Biochemist: A phenylalanine sits on a strand of our target, a nitrogen fixation-related protein from Methanococcus, with glutamates close by on either side. The binder facing it is a nanobody, and both chains are numbered sequentially.

The target is: MESLKVAIASTDGVNVNMHFGAATHFLIFEIKDNVAEFLEFRENPTKHIKDHTDRWNYALELLKDCGAIFCSRMGDHPKSVLEGKGMKVVMTENTLKDALKEFLTA

The starting nanobody is: QVQLQESGGGLVQPGGSLRLSCAASGYIGNVRSLNWVRQAPGEGREWVSGINLRTGNTYYADSVKGRFTIARDNVKNTLYLLMDSLKSDDTAVYYCARIVATETDELLFHYWGQGTQVTVSS

A model of the two together, with the target as the first chain:
């Protein structure tokens, strides 16, 4: 069975609570056989990147192996670009638990 | 199925050090990462640190970065959390955990023991 990595913009590890462009890190889960397991933490150094376009381009490269991104909000342009590359964008303020369960059952 | 047992907690003064242990038994072949999670009285759970078991890479929450270190002993099948420069804000019950969600599981976190209490007090 093939696996899928999903990235989650969260500051507390409980809630999906960060705007994509403002997220300082992403939690990476690996989904295989309808089981999502936390894999790793990827830092996103947004405060060291002043230009808005450069920030989301960095995040795009950081997450290029992911098939989905969970965040509370995302601008229309980044969303269109990511979806055009085949990434599923899930905008939610649910807990990580509930968001992952809903994604697994969809 | 893996079983995890935490130990090594205690009472220390600010600036002190502790080493927590997480002894693993059972089958660990499917486990992708192991994590330290803590919970202070009256607060939610906070992820502290983790290790990707395939790569060996370690990760830390900003609140503990530079002060805490994960180490492992594959012979003893044990994960350690080396805690230095402890602060009162580090007071919590510490759990070693595998973090998993399934479509039918009501719990996102699996805690494999009662945890170990760390108290930082002058």
């Amino acid at each position: 069975m093939e696996s899928l990595k999903v990235a989650i913009a969260s500051t507390d590890g409980v809630n999906v609570n960060m705007h994509f462009g403002a997220a300082t890190h992403f939690l990476i889960f690996e989904i295989k056989d309808n089981v999502a397991e936390f894999l790793e933490f990827r830092e996103n150094p947004t405060k060291h990147i002043k230009d808005h376009t450069d920030r989301w381009n960095y995040a795009l490269e950081l997450l290029k192996d992911c098939g989905a991104i969970f965040c509370s909000r995302m601008g229309d342009h980044p969303k269109s670009v990511l979806e055009g590359k085949g990434m599923k964008v899930v905008m939610t303020e649910n807990t990580l638990k509930d968001a992952l369960k809903e994604f697994l059952t969809a | 199925q893996v079983q995890l047992q935490e130990s090594g907690g205690g009472l220390v003064q600010p600036g002190g050090s502790l080493r927590l242990s997480c002894a693993a038994s059972g089958y660990i072949g499917n486990v992708r990462s192991l994590n330290w999670v803590r919970q202070a009285p009256g607060e939610g759970r906070e992820w502290v640190s983790g290790i990707n078991l395939r790569t060996g890479n370690t990760y830390y929450a900003d609140s503990v970065k530079g002060r805490f270190t994960i180490a492992r002993d594959n012979v003893k099948n044990t994960l350690y959390l080396l805690m230095d420069s402890l602060k009162s804000d580090d007071t919590a019950v510490y759990y070693c955990a595998r973090i998993v969600a399934t479509e039918t599981d009501e719990l996102l976190f699996h805690y494999w023991g009662q945890g170990t209490q760390v108290t930082v007090s002058s």

Structural biologist: That is target F38. All the structures and binding effects here are computed, and only experiments could confirm them. Each step makes replacements in the template, meaning the best nanobody so far, and is judged against it.

Biochemist: The first step is N52P/D105T. N52 in CDR2 grazes target L39 and E40, and D105 in CDR3 grazes target K101. How does binding change?

Structural biologist: It is predicted to erode sharply. No reliable binding arrangement emerges, so contacts cannot explain it. Proline may distort CDR2, but neither replacement is tested alone.

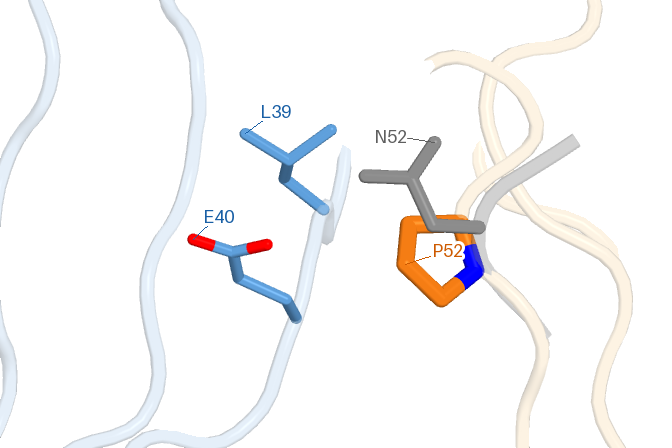
N52P is overlaid on the template's pose near target L39 and E40, with the old side chain gray, the new one orange and target residues blue. Dashes in these pictures mark polar contacts in a single prediction; the text goes by what most predictions agree on, which may be fewer bonds.

Biochemist: Binder Y59 hydrogen-bonds to target E40 and rests against E40 and F41. What does Y59L do to affinity?

Structural biologist: It reduces predicted affinity, and the nanobody cannot be placed with confidence. Leucine lacks both the hydroxyl and the ring, which probably anchor this part of CDR2.

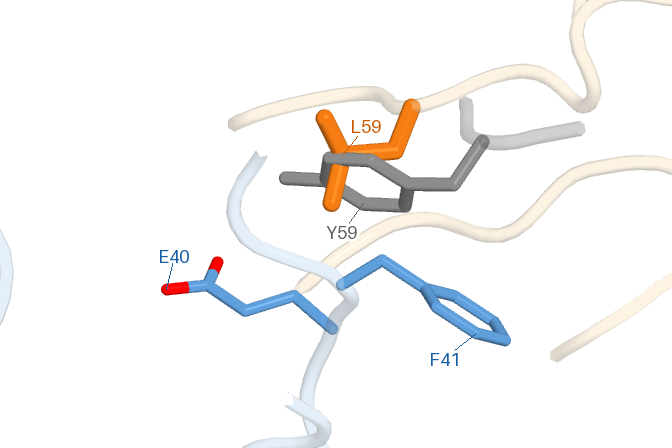
Y59L is shown with target E40 and F41.

Biochemist: A101 in CDR3 shares a backbone hydrogen bond with target A36. Is A101V a help, a hindrance or neither?

Structural biologist: A predicted help, and it becomes the template. Valine keeps that bond and reaches target L100 on the helix. The added nonpolar contact seems to outweigh a lost salt bridge between binder E106 and target K101.

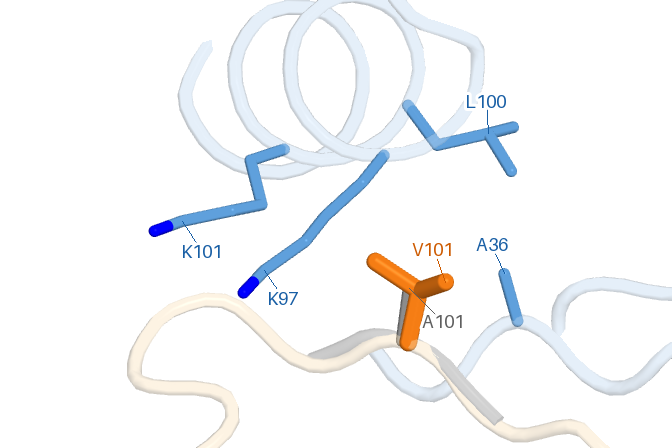
A101V is shown with target A36, K97, L100 and K101.

Biochemist: N30 in CDR1 brushes target E37, and binder D105 brushes target K97 and K101. Is N30R/D105Y an upgrade?

Structural biologist: No, a modelled downgrade. The arginine still only brushes E37, and the tyrosine finds no stable partner. Binder E106 regains its salt bridge, but binder N35 and W47 lose contact with target F38, which may be the greater cost.

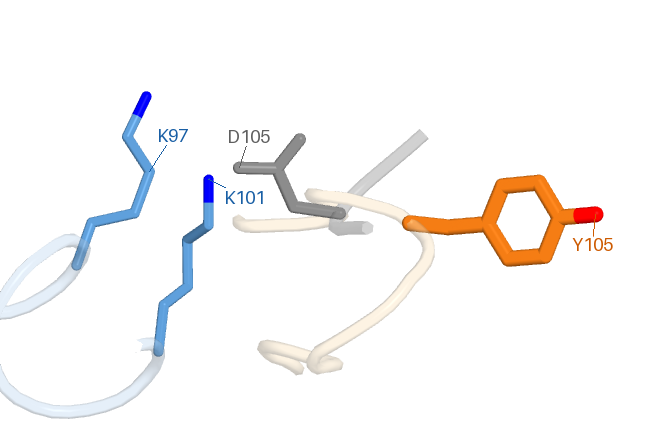
D105Y is shown with target K97 and K101.

Biochemist: Binder I99 lies against target F29 and F38 and pairs with the F38 backbone, while binder L108 has no consistent contact. How does I99Y/L108V change binding?

Structural biologist: Computed binding erodes severely. Tyrosine keeps the F38 contacts but loses F29, and valine engages nothing. Binder N35 and W47 again leave F38, so the larger ring may disturb the fit there, though the valine could contribute.

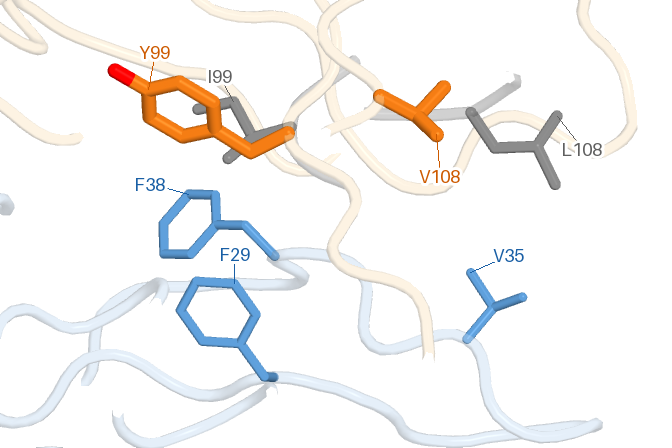
I99Y/L108V is shown with target F29, V35 and F38.

Biochemist: Binder D105 still only skims target K97 and K101, and binder L107 has no lasting contact. What does D105S/L107G do to affinity?

Structural biologist: It raises expected affinity, so both join A101V in the template. S105 makes a hydrogen bond involving backbone with target K101, G107 skims target K97, and binder L108 settles against K97. Smaller residues may let the loop sit closer to the helix, but the credit belongs to the pair.

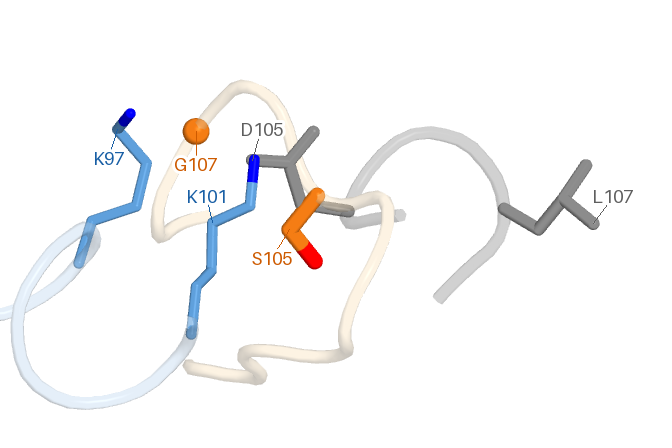
D105S/L107G is shown with target K97 and K101.

Biochemist: Binder N52 now leans on target L39 and hydrogen-bonds to E40, while binder R54 just reaches target E30. What is your verdict on N52V/R54Y?

Structural biologist: A major hindrance, as modelled. Valine keeps the L39 contact but cannot bond to E40, and tyrosine has no steady partner. Losing a donor and a positive charge beside glutamates probably hurts, despite new bonds from binder R32 and S33 to target E37.

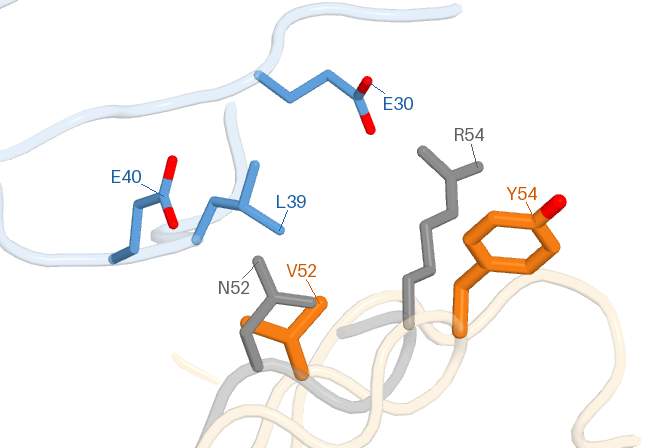
N52V/R54Y is shown with target E30, L39 and E40.

Biochemist: R32 in CDR1 forms a salt bridge with target E30 and meets target E37 through packing and a backbone hydrogen bond, though it lies near the target's positive K32. Binder N35 grazes target F38. Is R32I/N35D an upgrade?

Structural biologist: No, a steep predicted downgrade. Isoleucine touches target E30, E37 and L39 without either polar bond, and aspartate still grazes F38. The pair removes a positive charge and adds a negative one, which likely suits this acidic surface poorly.

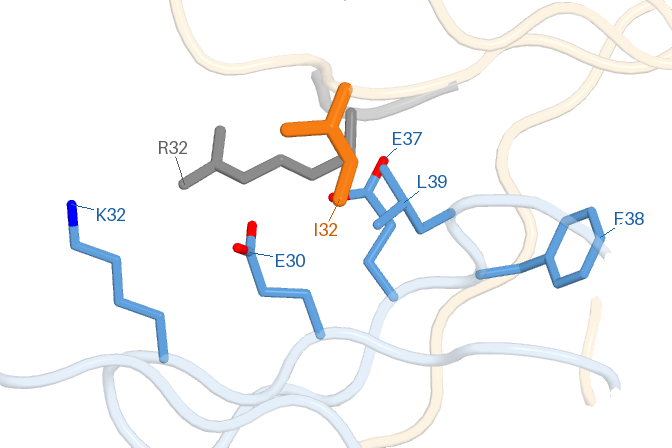
R32I is shown with target E30, K32, E37, F38 and L39.

Biochemist: Binder V101 bonds to the backbone of target A36 and nestles against target L100 and K101. How does V101Y change binding?

Structural biologist: It erodes predicted binding. Tyrosine keeps the bond and touches target F29, K97 and L100, but binder I99, S105 and L108 lose their respective holds on target F29, K101 and K97. The ring apparently displaces its neighbours.

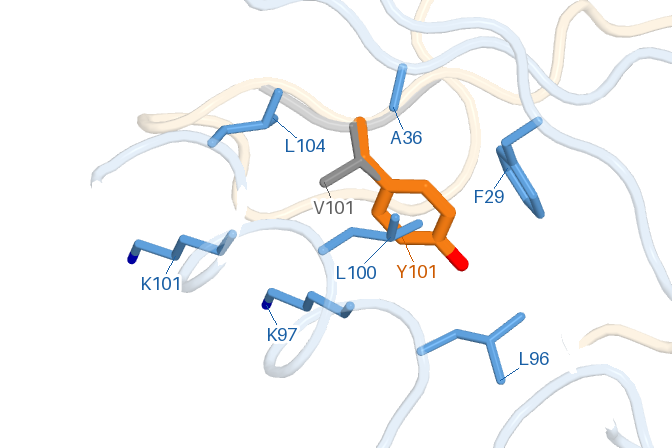
V101Y is shown with target residues including F29, A36, K97 and L100.

Biochemist: Binder L108 rests on target K97. What does L108F do to affinity?

Structural biologist: It reduces computed affinity. Phenylalanine keeps K97 and adds target F29 and L96, so the contacts offer no clear explanation.

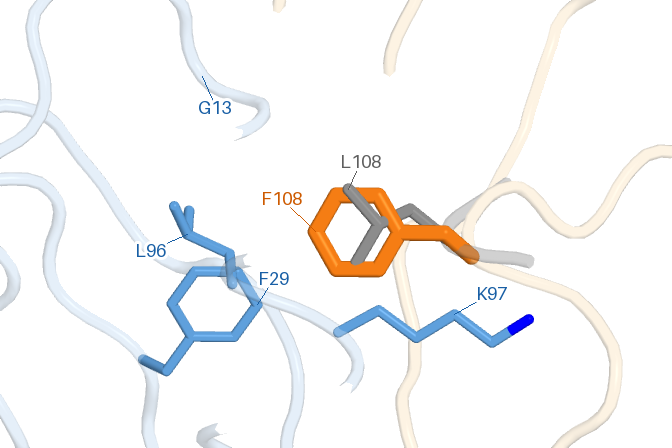
L108F is shown with target G13, F29, L96 and K97.

Biochemist: With binder T102 against target V35 and binder L108 against target K97, does T102I/L108W help or hinder?

Structural biologist: It hinders greatly in the prediction. Isoleucine stays on V35, while tryptophan trades K97 for target F29 and L96. Binder I99 loses F29 and S105 loses its hydrogen bond. Crowding by tryptophan is plausible, although its effect is not isolated.

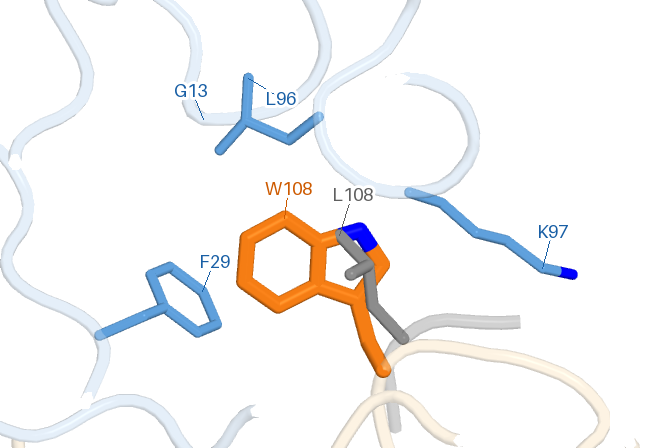
L108W is shown with target G13, F29, L96 and K97.

Biochemist: Binder V100 contacts target E37, and binder G107 skims target K97. Is V100L/G107P an upgrade?

Structural biologist: No, a computed downgrade. Leucine still contacts E37, proline loses K97, and binder S105 swaps its backbone bond to target K101 for other contacts with it. Proline may restrict a loop shape that glycine allows, but leucine could share the blame.

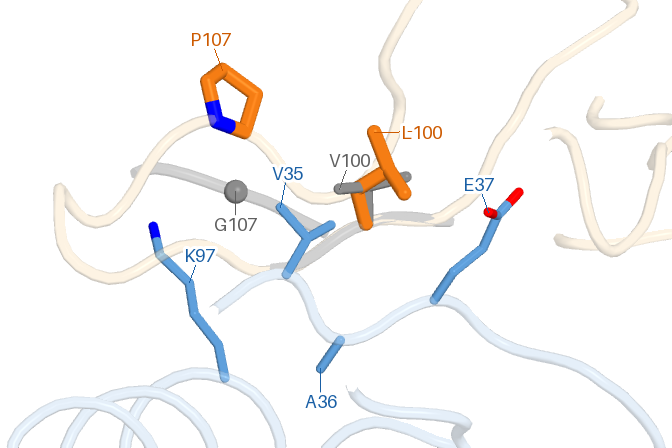
V100L/G107P is shown with target V35, A36, E37 and K97.

Biochemist: Binder E103 hydrogen-bonds to target N34 and lies against target T105. How does E103F change binding?

Structural biologist: Modelled binding erodes. Phenylalanine keeps the T105 contact but cannot make the hydrogen bond, which is the likely cost.

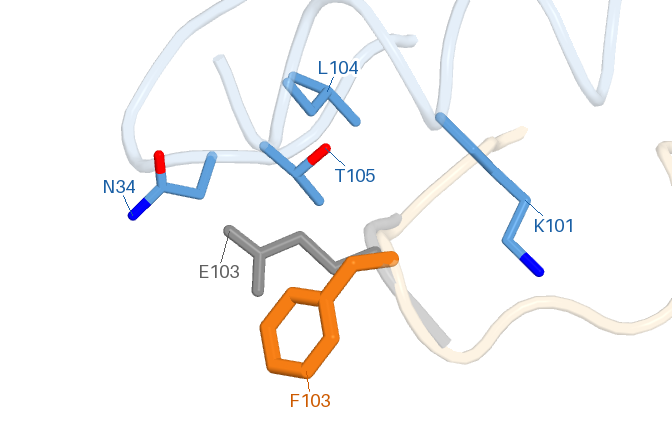
E103F is shown with target N34, K101, L104 and T105.

Biochemist: Back to binder R32, which holds target E30 and E37. What does R32G do to affinity?

Structural biologist: It cuts predicted affinity heavily. Glycine makes no stable contact, and binder V101 slips off target K101. This single replacement suggests that arginine's interactions outweigh the nearby like charge, though glycine may also loosen CDR1.

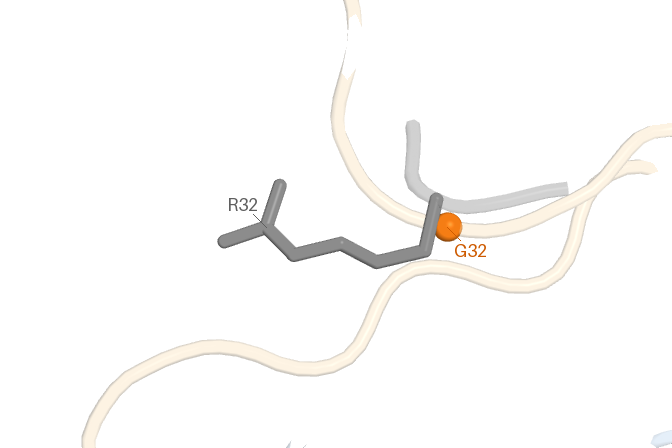
R32G is shown with the earlier binder overlaid on the new pose and no target residue near enough to draw.

Biochemist: Binder V31 lightly touches target E37, and binder T102 sits on target V35. What is your verdict on V31N/T102W?

Structural biologist: An expected hindrance. Asparagine has no steady contact, and tryptophan only brushes target N34, V35, K101 and L104. Binder R32 and E103 lose their hydrogen bonds to target E37 and N34, suggesting that both loops shift.

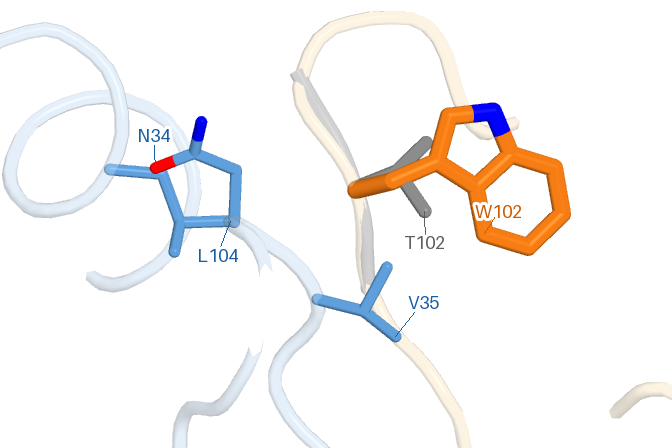
T102W is shown with target N34, V35 and L104.

Biochemist: Binder E106 only grazes target K97. Is E106D an upgrade?

Structural biologist: More of a predicted sidegrade, so the template stays. Aspartate grazes K97 too, although binder V101 loses contact with target K101. Keeping the charge at a marginal contact probably changes little.

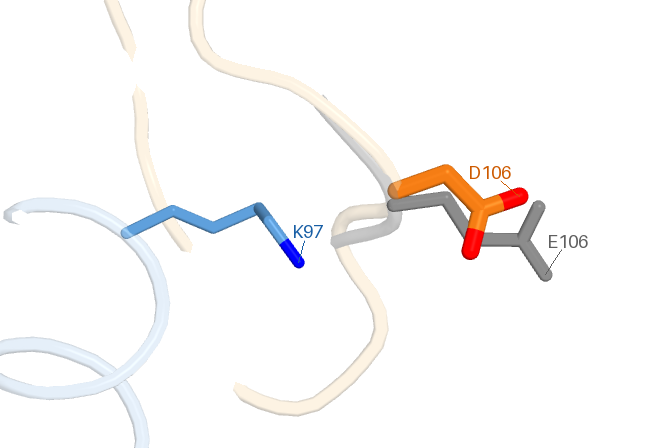
E106D is shown with target K97.

Biochemist: Which design comes out best overall?

Structural biologist: A101V/D105S/L107G, which ranks far above the start in predicted binding, with moderate confidence in its modelled interface.

Its sequence is: QVQLQESGGGLVQPGGSLRLSCAASGYIGNVRSLNWVRQAPGEGREWVSGINLRTGNTYYADSVKGRFTIARDNVKNTLYLLMDSLKSDDTAVYYCARIVVTETSEGLFHYWGQGTQVTVSS

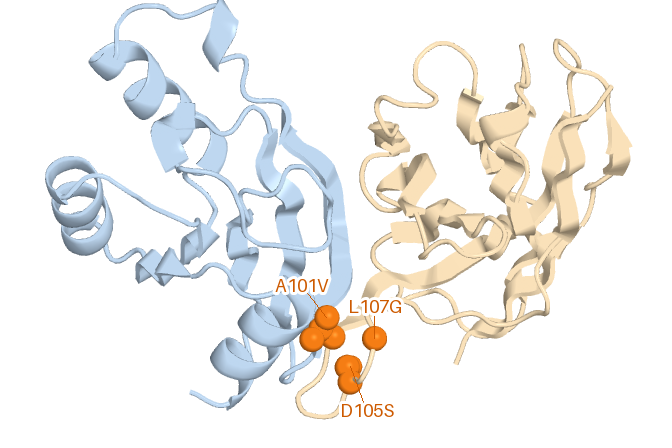
The final complex shows the target in pale blue and the binder in pale orange, with side chains that differ from the start as orange spheres.

Biochemist: What does this target want from a binder?

Structural biologist: The predictions favor a CDR3 that pairs backbone to backbone with the target strand, binder I99 with target F38 and binder V101 with target A36. Medium-sized nonpolar side chains suit binder positions 99, 101 and 108, and the small pair S105 and G107 suits the stretch beside the helix.

Around that core, they favor polar partners: binder R32 for target E30, binder N52 and Y59 for target E40, and binder E103 for target N34. Binder K65 and R98 also form salt bridges, with target E43 and E37, though no step tests them.

They disfavor stripping those polar bonds or putting aromatic rings at the CDR3 positions tried, even where a ring touches more of the target. Loop prolines also fare poorly, although they appear only in paired replacements.